User: The target is Type IV secretion protein Rhs.
Target sequence: MPNPNSPNGCYQRHGYTVERTPRKSGAGHHRAIYDQNGQQVLNRAGYDAEIQFCTEHGLMLKEDQVPLQTA
Starting binder: SLEGLSEKEIREFREELIEIAKSAKSPEERKRVSRHFQRLARDRILRRFLKAGKAGIDKFELIMEDVGLPVDAEELEKDLEEYKREKEKAQ

Here is the predicted structure of the unmutated complex.
């Protein structure tokens, strides 16, 4: 189960999907993100852009819903 | 399970990454610690994923992404190339 406020966690909770395509080097993947309707909303955007997207589109859990660090 | 890695070892690795992800409070910190972890864990953990080839690399990347730590693809490329080079020298 993904960390709830990781990009993967945000997408899973909101019915978004992640398409992973291999990088040319064979090490790692490019990521394309699709919303609940199958519309591509991000393509090869990178971690910072995915975090910004999740924040701006309300996909992050609120502070009081995030598990406590020490728990 | 991956060739050369037990399910217990994969669980322990994931648990370690979860703690690292919890300690890194900002996206910038998570990027920094992820690069640092990839470099420091190379001989301890990452090489064992690399022994499983493409499937191992894919699993390593997925675990990193799931715990909320970004994968530095350039560092992963370097690790793969270094491993291939060392494997060829050992033959």
């Amino acid at each position: 189960m993904p960390n709830p406020n990781s990009p993967n966690g945000c997408y899973q909770r909101h019915g978004y999907t992640v398409e992973r395509t291999p990088r040319k080097s064979g090490a790692g993947h490019h990521r394309a993100i699709y919303d609940q309707n199958g519309q591509q909303v991000l393509n090869r955007a990178g971690y910072d852009a995915e975090i910004q997207f999740c924040t701006e589109h309300g996909l992050m859990l609120k502070e009081d819903q995030v598990p406590l660090q020490t728990a | 399970s991956l060739e050369g890695l037990s399910e217990k070892e994969i669980r322990e690795f994931r648990e370690e990454l979860i703690e690292i992800a919890k300690s890194a409070k900002s996206p910038e910190e998570r990027k920094r610690v992820s690069r640092h972890f990839q470099r420091l864990a190379r001989d301890r953990i990452l090489r064992r994923f690399l022994k499983a080839g493409k499937a191992g690399i894919d699993k390593f990347e997925l675990i990193m992404e799931d715990v909320g730590l970004p994968v530095d693809a350039e560092e992963l490329e370097k690790d793969l190339e270094e491993y291939k080079r060392e494997k060829e020298k050992a033959q």

Expert: Every structure and outcome here is a prediction, and none rests on measured binding.

User: So if I introduce A73L/E74D, does binding go down?

Expert: No, it is predicted to go up, and this becomes the baseline. In binder helix 5, L73 lies against the target's R23, as alanine did. E74 had no lasting contact, but D74 forms a salt bridge with R23, as E77 now does. Surrounding that arginine with acids plausibly helps, though neither edit is tested alone.

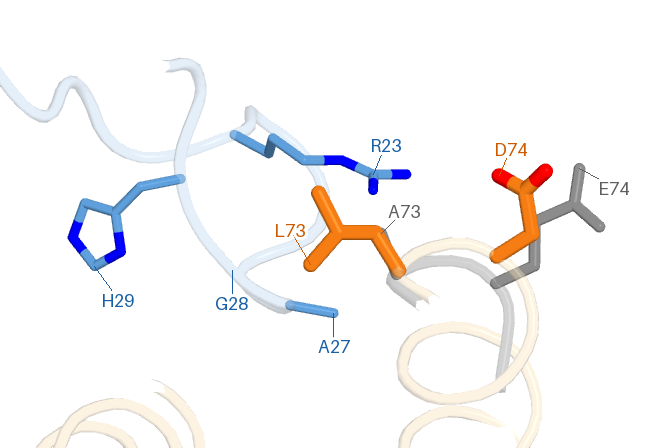
A73L/E74D near target R23, with old side chains gray, new ones orange and target residues blue. These views use one predicted model apiece and draw its polar contacts as dashes; the discussion ignores those that don't recur across predictions.

User: Weaker or stronger: the binder with E61D/D74N/L76M/L80F?

Expert: Far weaker in the prediction, with no reliable placement on the target. In the baseline, E61 in helix 4 bridges to target R20 and hydrogen-bonds to H29. Aspartate may be too short for that, and N74 gives up the charge facing R23.

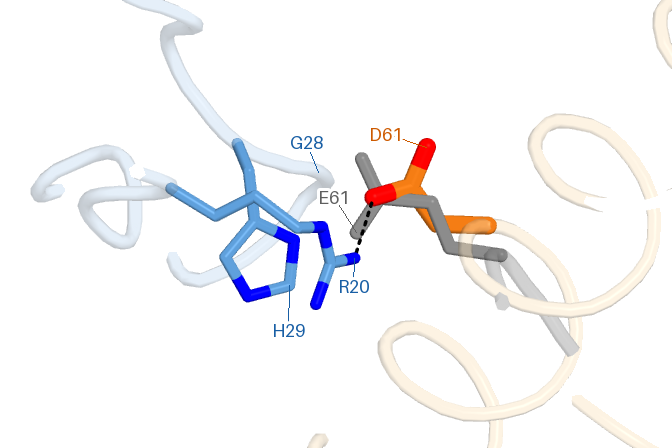
E61D with target R20, G28 and H29.

User: Characterise the binding outcome of L62D/L73S.

Expert: Greatly impaired predicted binding. D62 trades a nonpolar contact with target R20 for a salt bridge, and S73 still meets R23, but E61 loses part of its hold on H29. The new charge pair may not repay the loss of leucine's nonpolar surface.

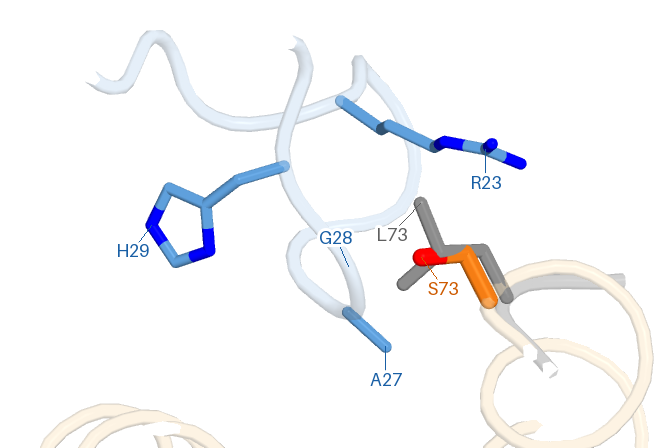
L73S with target R23, A27, G28 and H29.

User: Predict the direction in which E61Q/L62E/L76Y/E77W shifts affinity for the target.

Expert: Downward; predicted affinity drops sharply, and the binder shifts position. Q61 still reaches target H29 but cannot form the salt bridge to R20, while W77 gives up the one to R23. E62 only grazes the target, and Y76 leaves A27. The lost charge pairs are a likely cause.

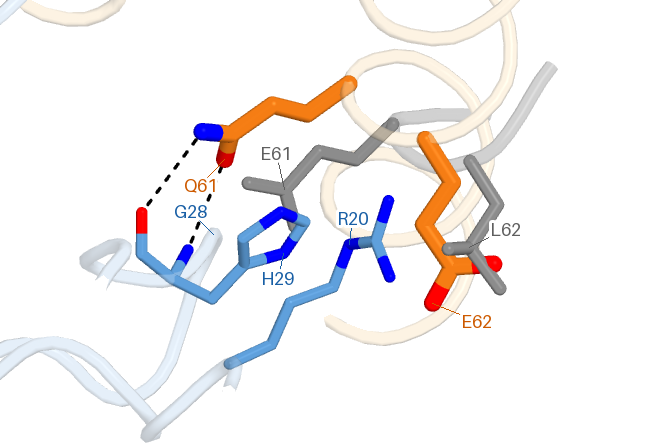
E61Q/L62E with target R20, G28 and H29.

User: So if I introduce P27Y/E61R, does binding go down?

Expert: Yes, it is predicted to drop steeply, with no dependable bound arrangement. R61 would face the target's R20 with a like charge. Tyrosine also adds bulk in helix 2, where proline rested against target Y47 and I51.

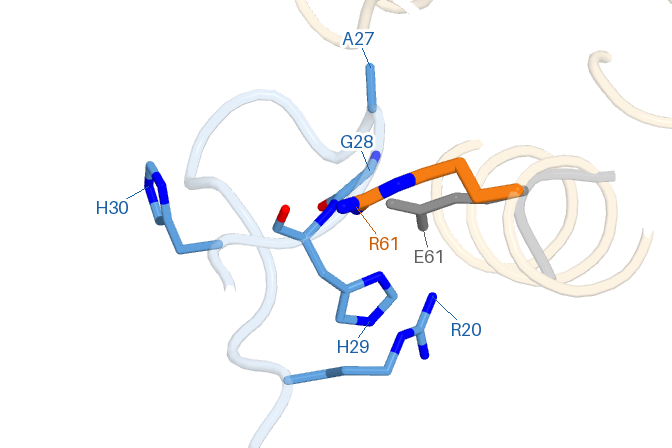
E61R laid onto the earlier design's pose, with target R20, H29 and H30.

User: Weaker or stronger: the binder with E19R/K22S/K59L/L62M?

Expert: Stronger, by prediction, so this is the new baseline. Positions 19 and 59 make no lasting contact before or after, S22 lets go of target Q69, and M62 only brushes R20, so these contacts don't explain the gain. Elsewhere, binder D66 and V67 gain backbone hydrogen bonds with target N3, and E15 meets A71.

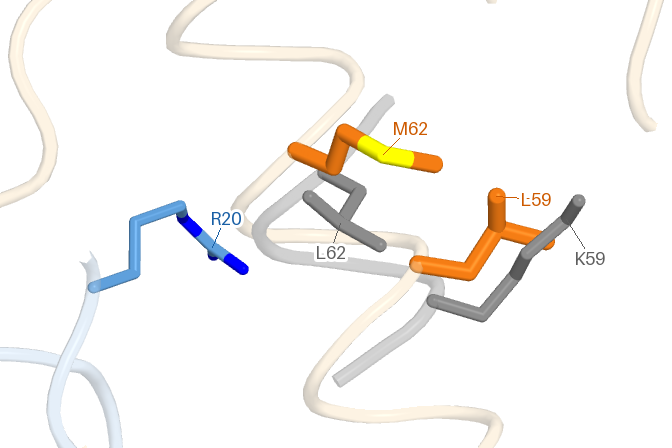
L62M and K59L with target R20.

User: Characterise the binding outcome of D66E/L73S.

Expert: Severely impaired binding is expected. D66 sits against target P2 and hydrogen-bonds to N3, S6 and N8, whereas E66 keeps only the backbone link to N3. The longer side chain seems to fit poorly, although S73, still touching R23, may share the blame.

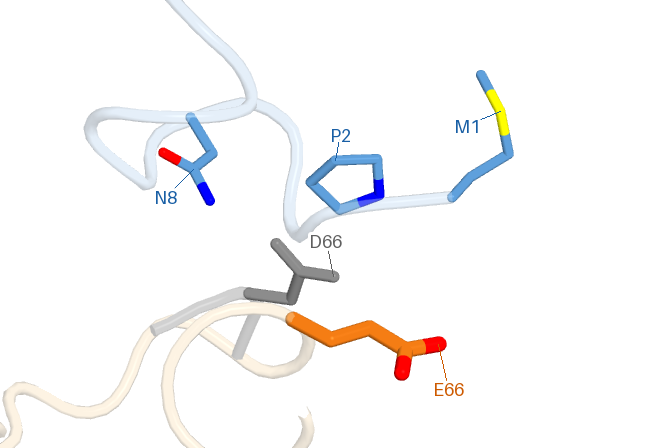
D66E with target M1, P2 and N8.

User: Predict the direction in which E15Q/L73H shifts affinity.

Expert: Neither direction; affinity is likely about unchanged, and the baseline stays. Q15 touches target A71 as glutamate did. H73 adds a hydrogen bond to R23, perhaps offsetting the salt bridges that D74 and E77 lose there.

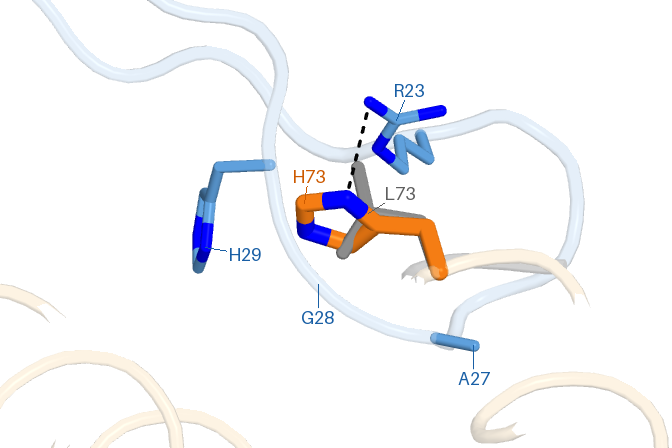
L73H with target R23, A27, G28 and H29.

User: So if I introduce R30K/L76Y, does binding go down?

Expert: Yes, the predicted drop is large. Binder R30 hydrogen-bonds to target Y47, which the shorter lysine hardly reaches. Y76 again loses leucine's contact with target A27, suggesting that a large ring suits this spot poorly.

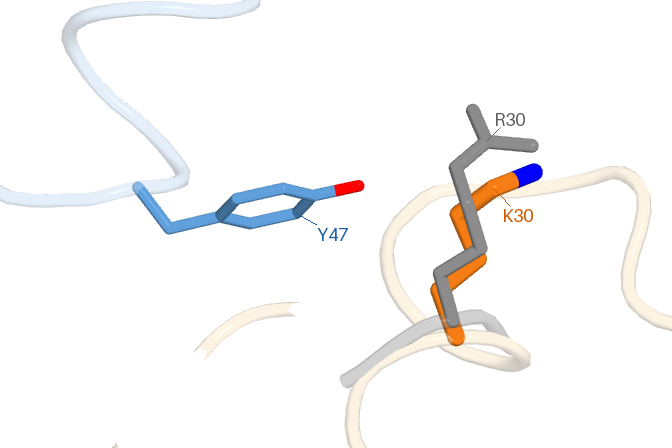
R30K with target Y47.

User: Weaker or stronger: the binder with D66T/E77D?

Expert: Much weaker, as modelled. D77 keeps the salt bridge to target R23 and hydrogen-bonds to S25. T66, however, loses aspartate's hydrogen bonds and only skims M1 and P2, making it the likelier cause.

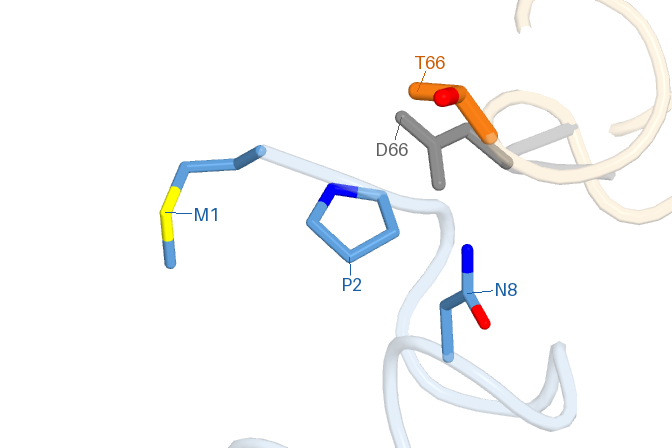
D66T with target M1, P2 and N8.

User: Characterise the binding outcome of R30K/D58N/L73D/E77R.

Expert: Impaired predicted binding. N58 gains a hydrogen bond to target R20 and D73 a salt bridge to R23, but positions 74 and 77 lose their bridges to R23, and K30 touches Y47 without hydrogen-bonding. Putting a positive charge near R23 probably works against the added acid.

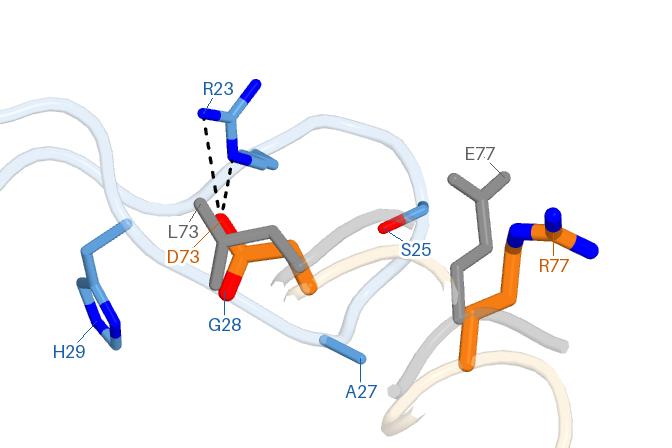
L73D/E77R with target R23, S25 and A27.

User: Predict the direction in which E65Q/V67K shifts affinity.

Expert: Downward; affinity likely falls a long way. E65 bridges target R20 and R31, while neutral Q65 holds only R31, through a hydrogen bond. K67 loses valine's backbone hydrogen bond to N3. Either loss could be responsible.

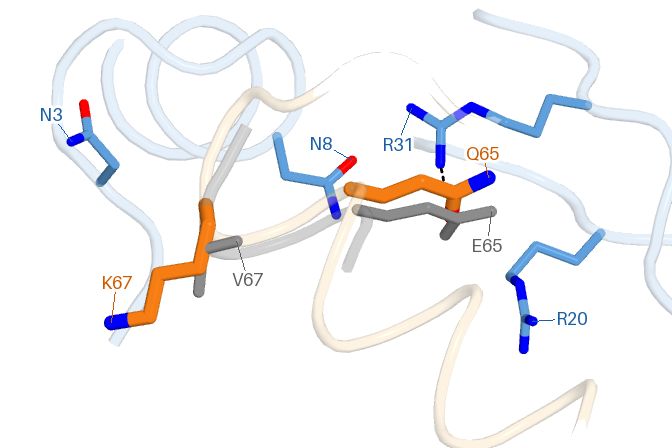
E65Q/V67K with target N3, N8, R20 and R31.

User: So if I introduce E61I/L80I, does binding go down?

Expert: Yes, it is predicted to drop. I61 cannot make glutamate's polar links to target R20 and H29, and merely grazes G28. I80 loosens leucine's contact with A27, and L76 slips off that residue too.

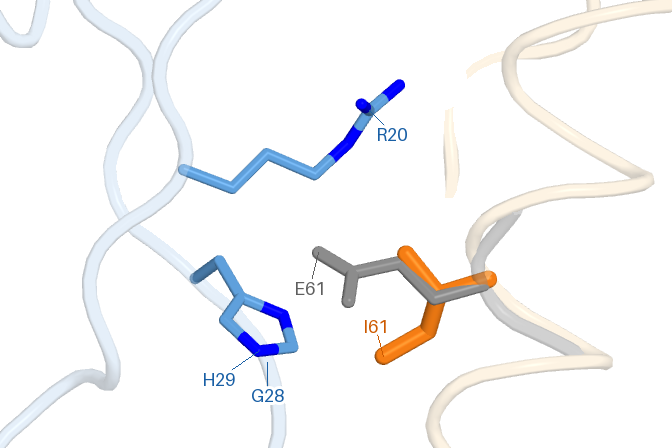
E61I with target R20, G28 and H29.

User: Weaker or stronger: the binder with E15I/P27M?

Expert: Weaker, in the prediction. I15 still meets target A71, and M27 adds D48 to proline's contact with I51, so the edited residues' contacts don't explain the decline. Proline's rigidity may matter to helix 2.

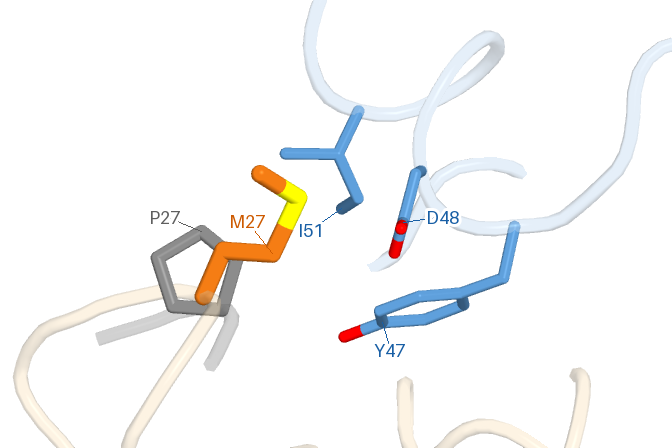
P27M with target Y47, D48 and I51.

User: Characterise the binding outcome of P27L/V67N.

Expert: Heavily impaired binding is predicted. L27 keeps target I51 and adds Y47, but N67 loses the backbone hydrogen bond to N3, as K67 did. Valine may help position that backbone, though both rounds include another edit.

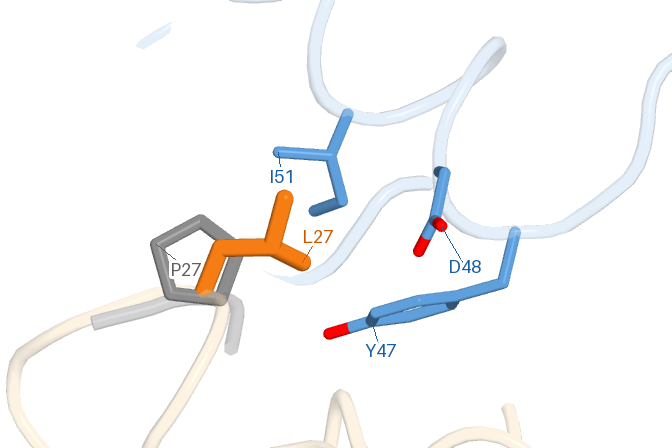
P27L with target Y47, D48 and I51.

User: Predict the direction in which E28Q/K31V/D58T/L80G shifts affinity.

Expert: Downward; the expected loss is large. Q28 removes a like charge near target D48, but V31 gives up lysine's salt bridge to D48 and its contact with Y47. G80 has no side chain to cover A27, and position 58 stays marginal. These losses probably outweigh any relief from repulsion.

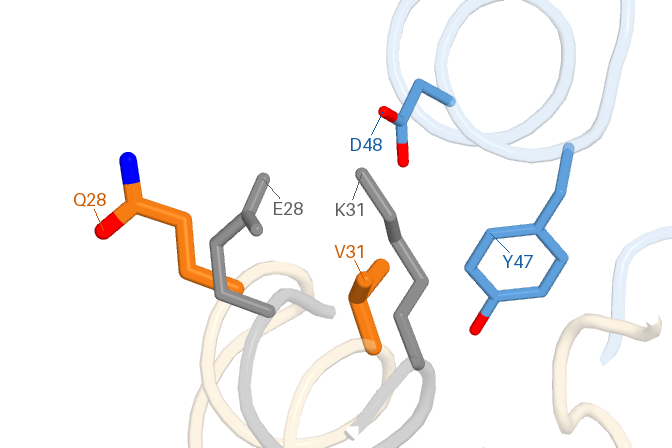
K31V/E28Q with target Y47 and D48.

User: Which design is best overall?

Expert: The baseline from round six, carrying A73L/E74D and E19R/K22S/K59L/L62M. Its predicted binding is far better than the starting binder's, and its interface is modelled with confidence.
Final binder: SLEGLSEKEIREFREELIRIASSAKSPEERKRVSRHFQRLARDRILRRFLKAGKAGIDLFEMIMEDVGLPVDLDELEKDLEEYKREKEKAQ

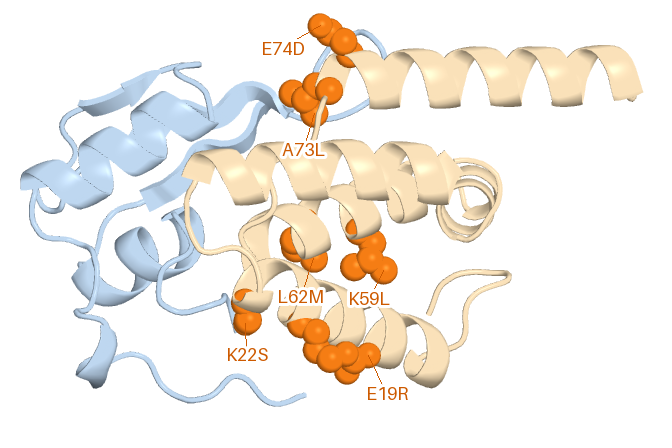
The final complex, with the target pale blue, the binder pale orange and side chains that differ from the start as orange spheres.

User: What does this target want from a binder?

Expert: The predictions favor acids facing its arginines: E61 at target R20 and H29, E65 between R20 and R31, and D74 and E77 at R23. Beside R23, binder position 73 suits leucine and appears to tolerate histidine. The target's N-terminal stretch favors a short acid, D66, followed by V67.

Around target Y47, D48 and I51, the preferred binder residues are R30 for a hydrogen bond, K31 for a salt bridge and compact P27. Leucines at 76 and 80 cover target A27.

Since the edits come in groups, single-position lessons remain inferences. With that caution, the predictions argue against replacing E61 or D66, even with the other acid, and against positive charge facing R20 or R23. They also disfavor neutralising E65, serine at 73, tyrosine at 76, polar residues at 67 and larger side chains at 27.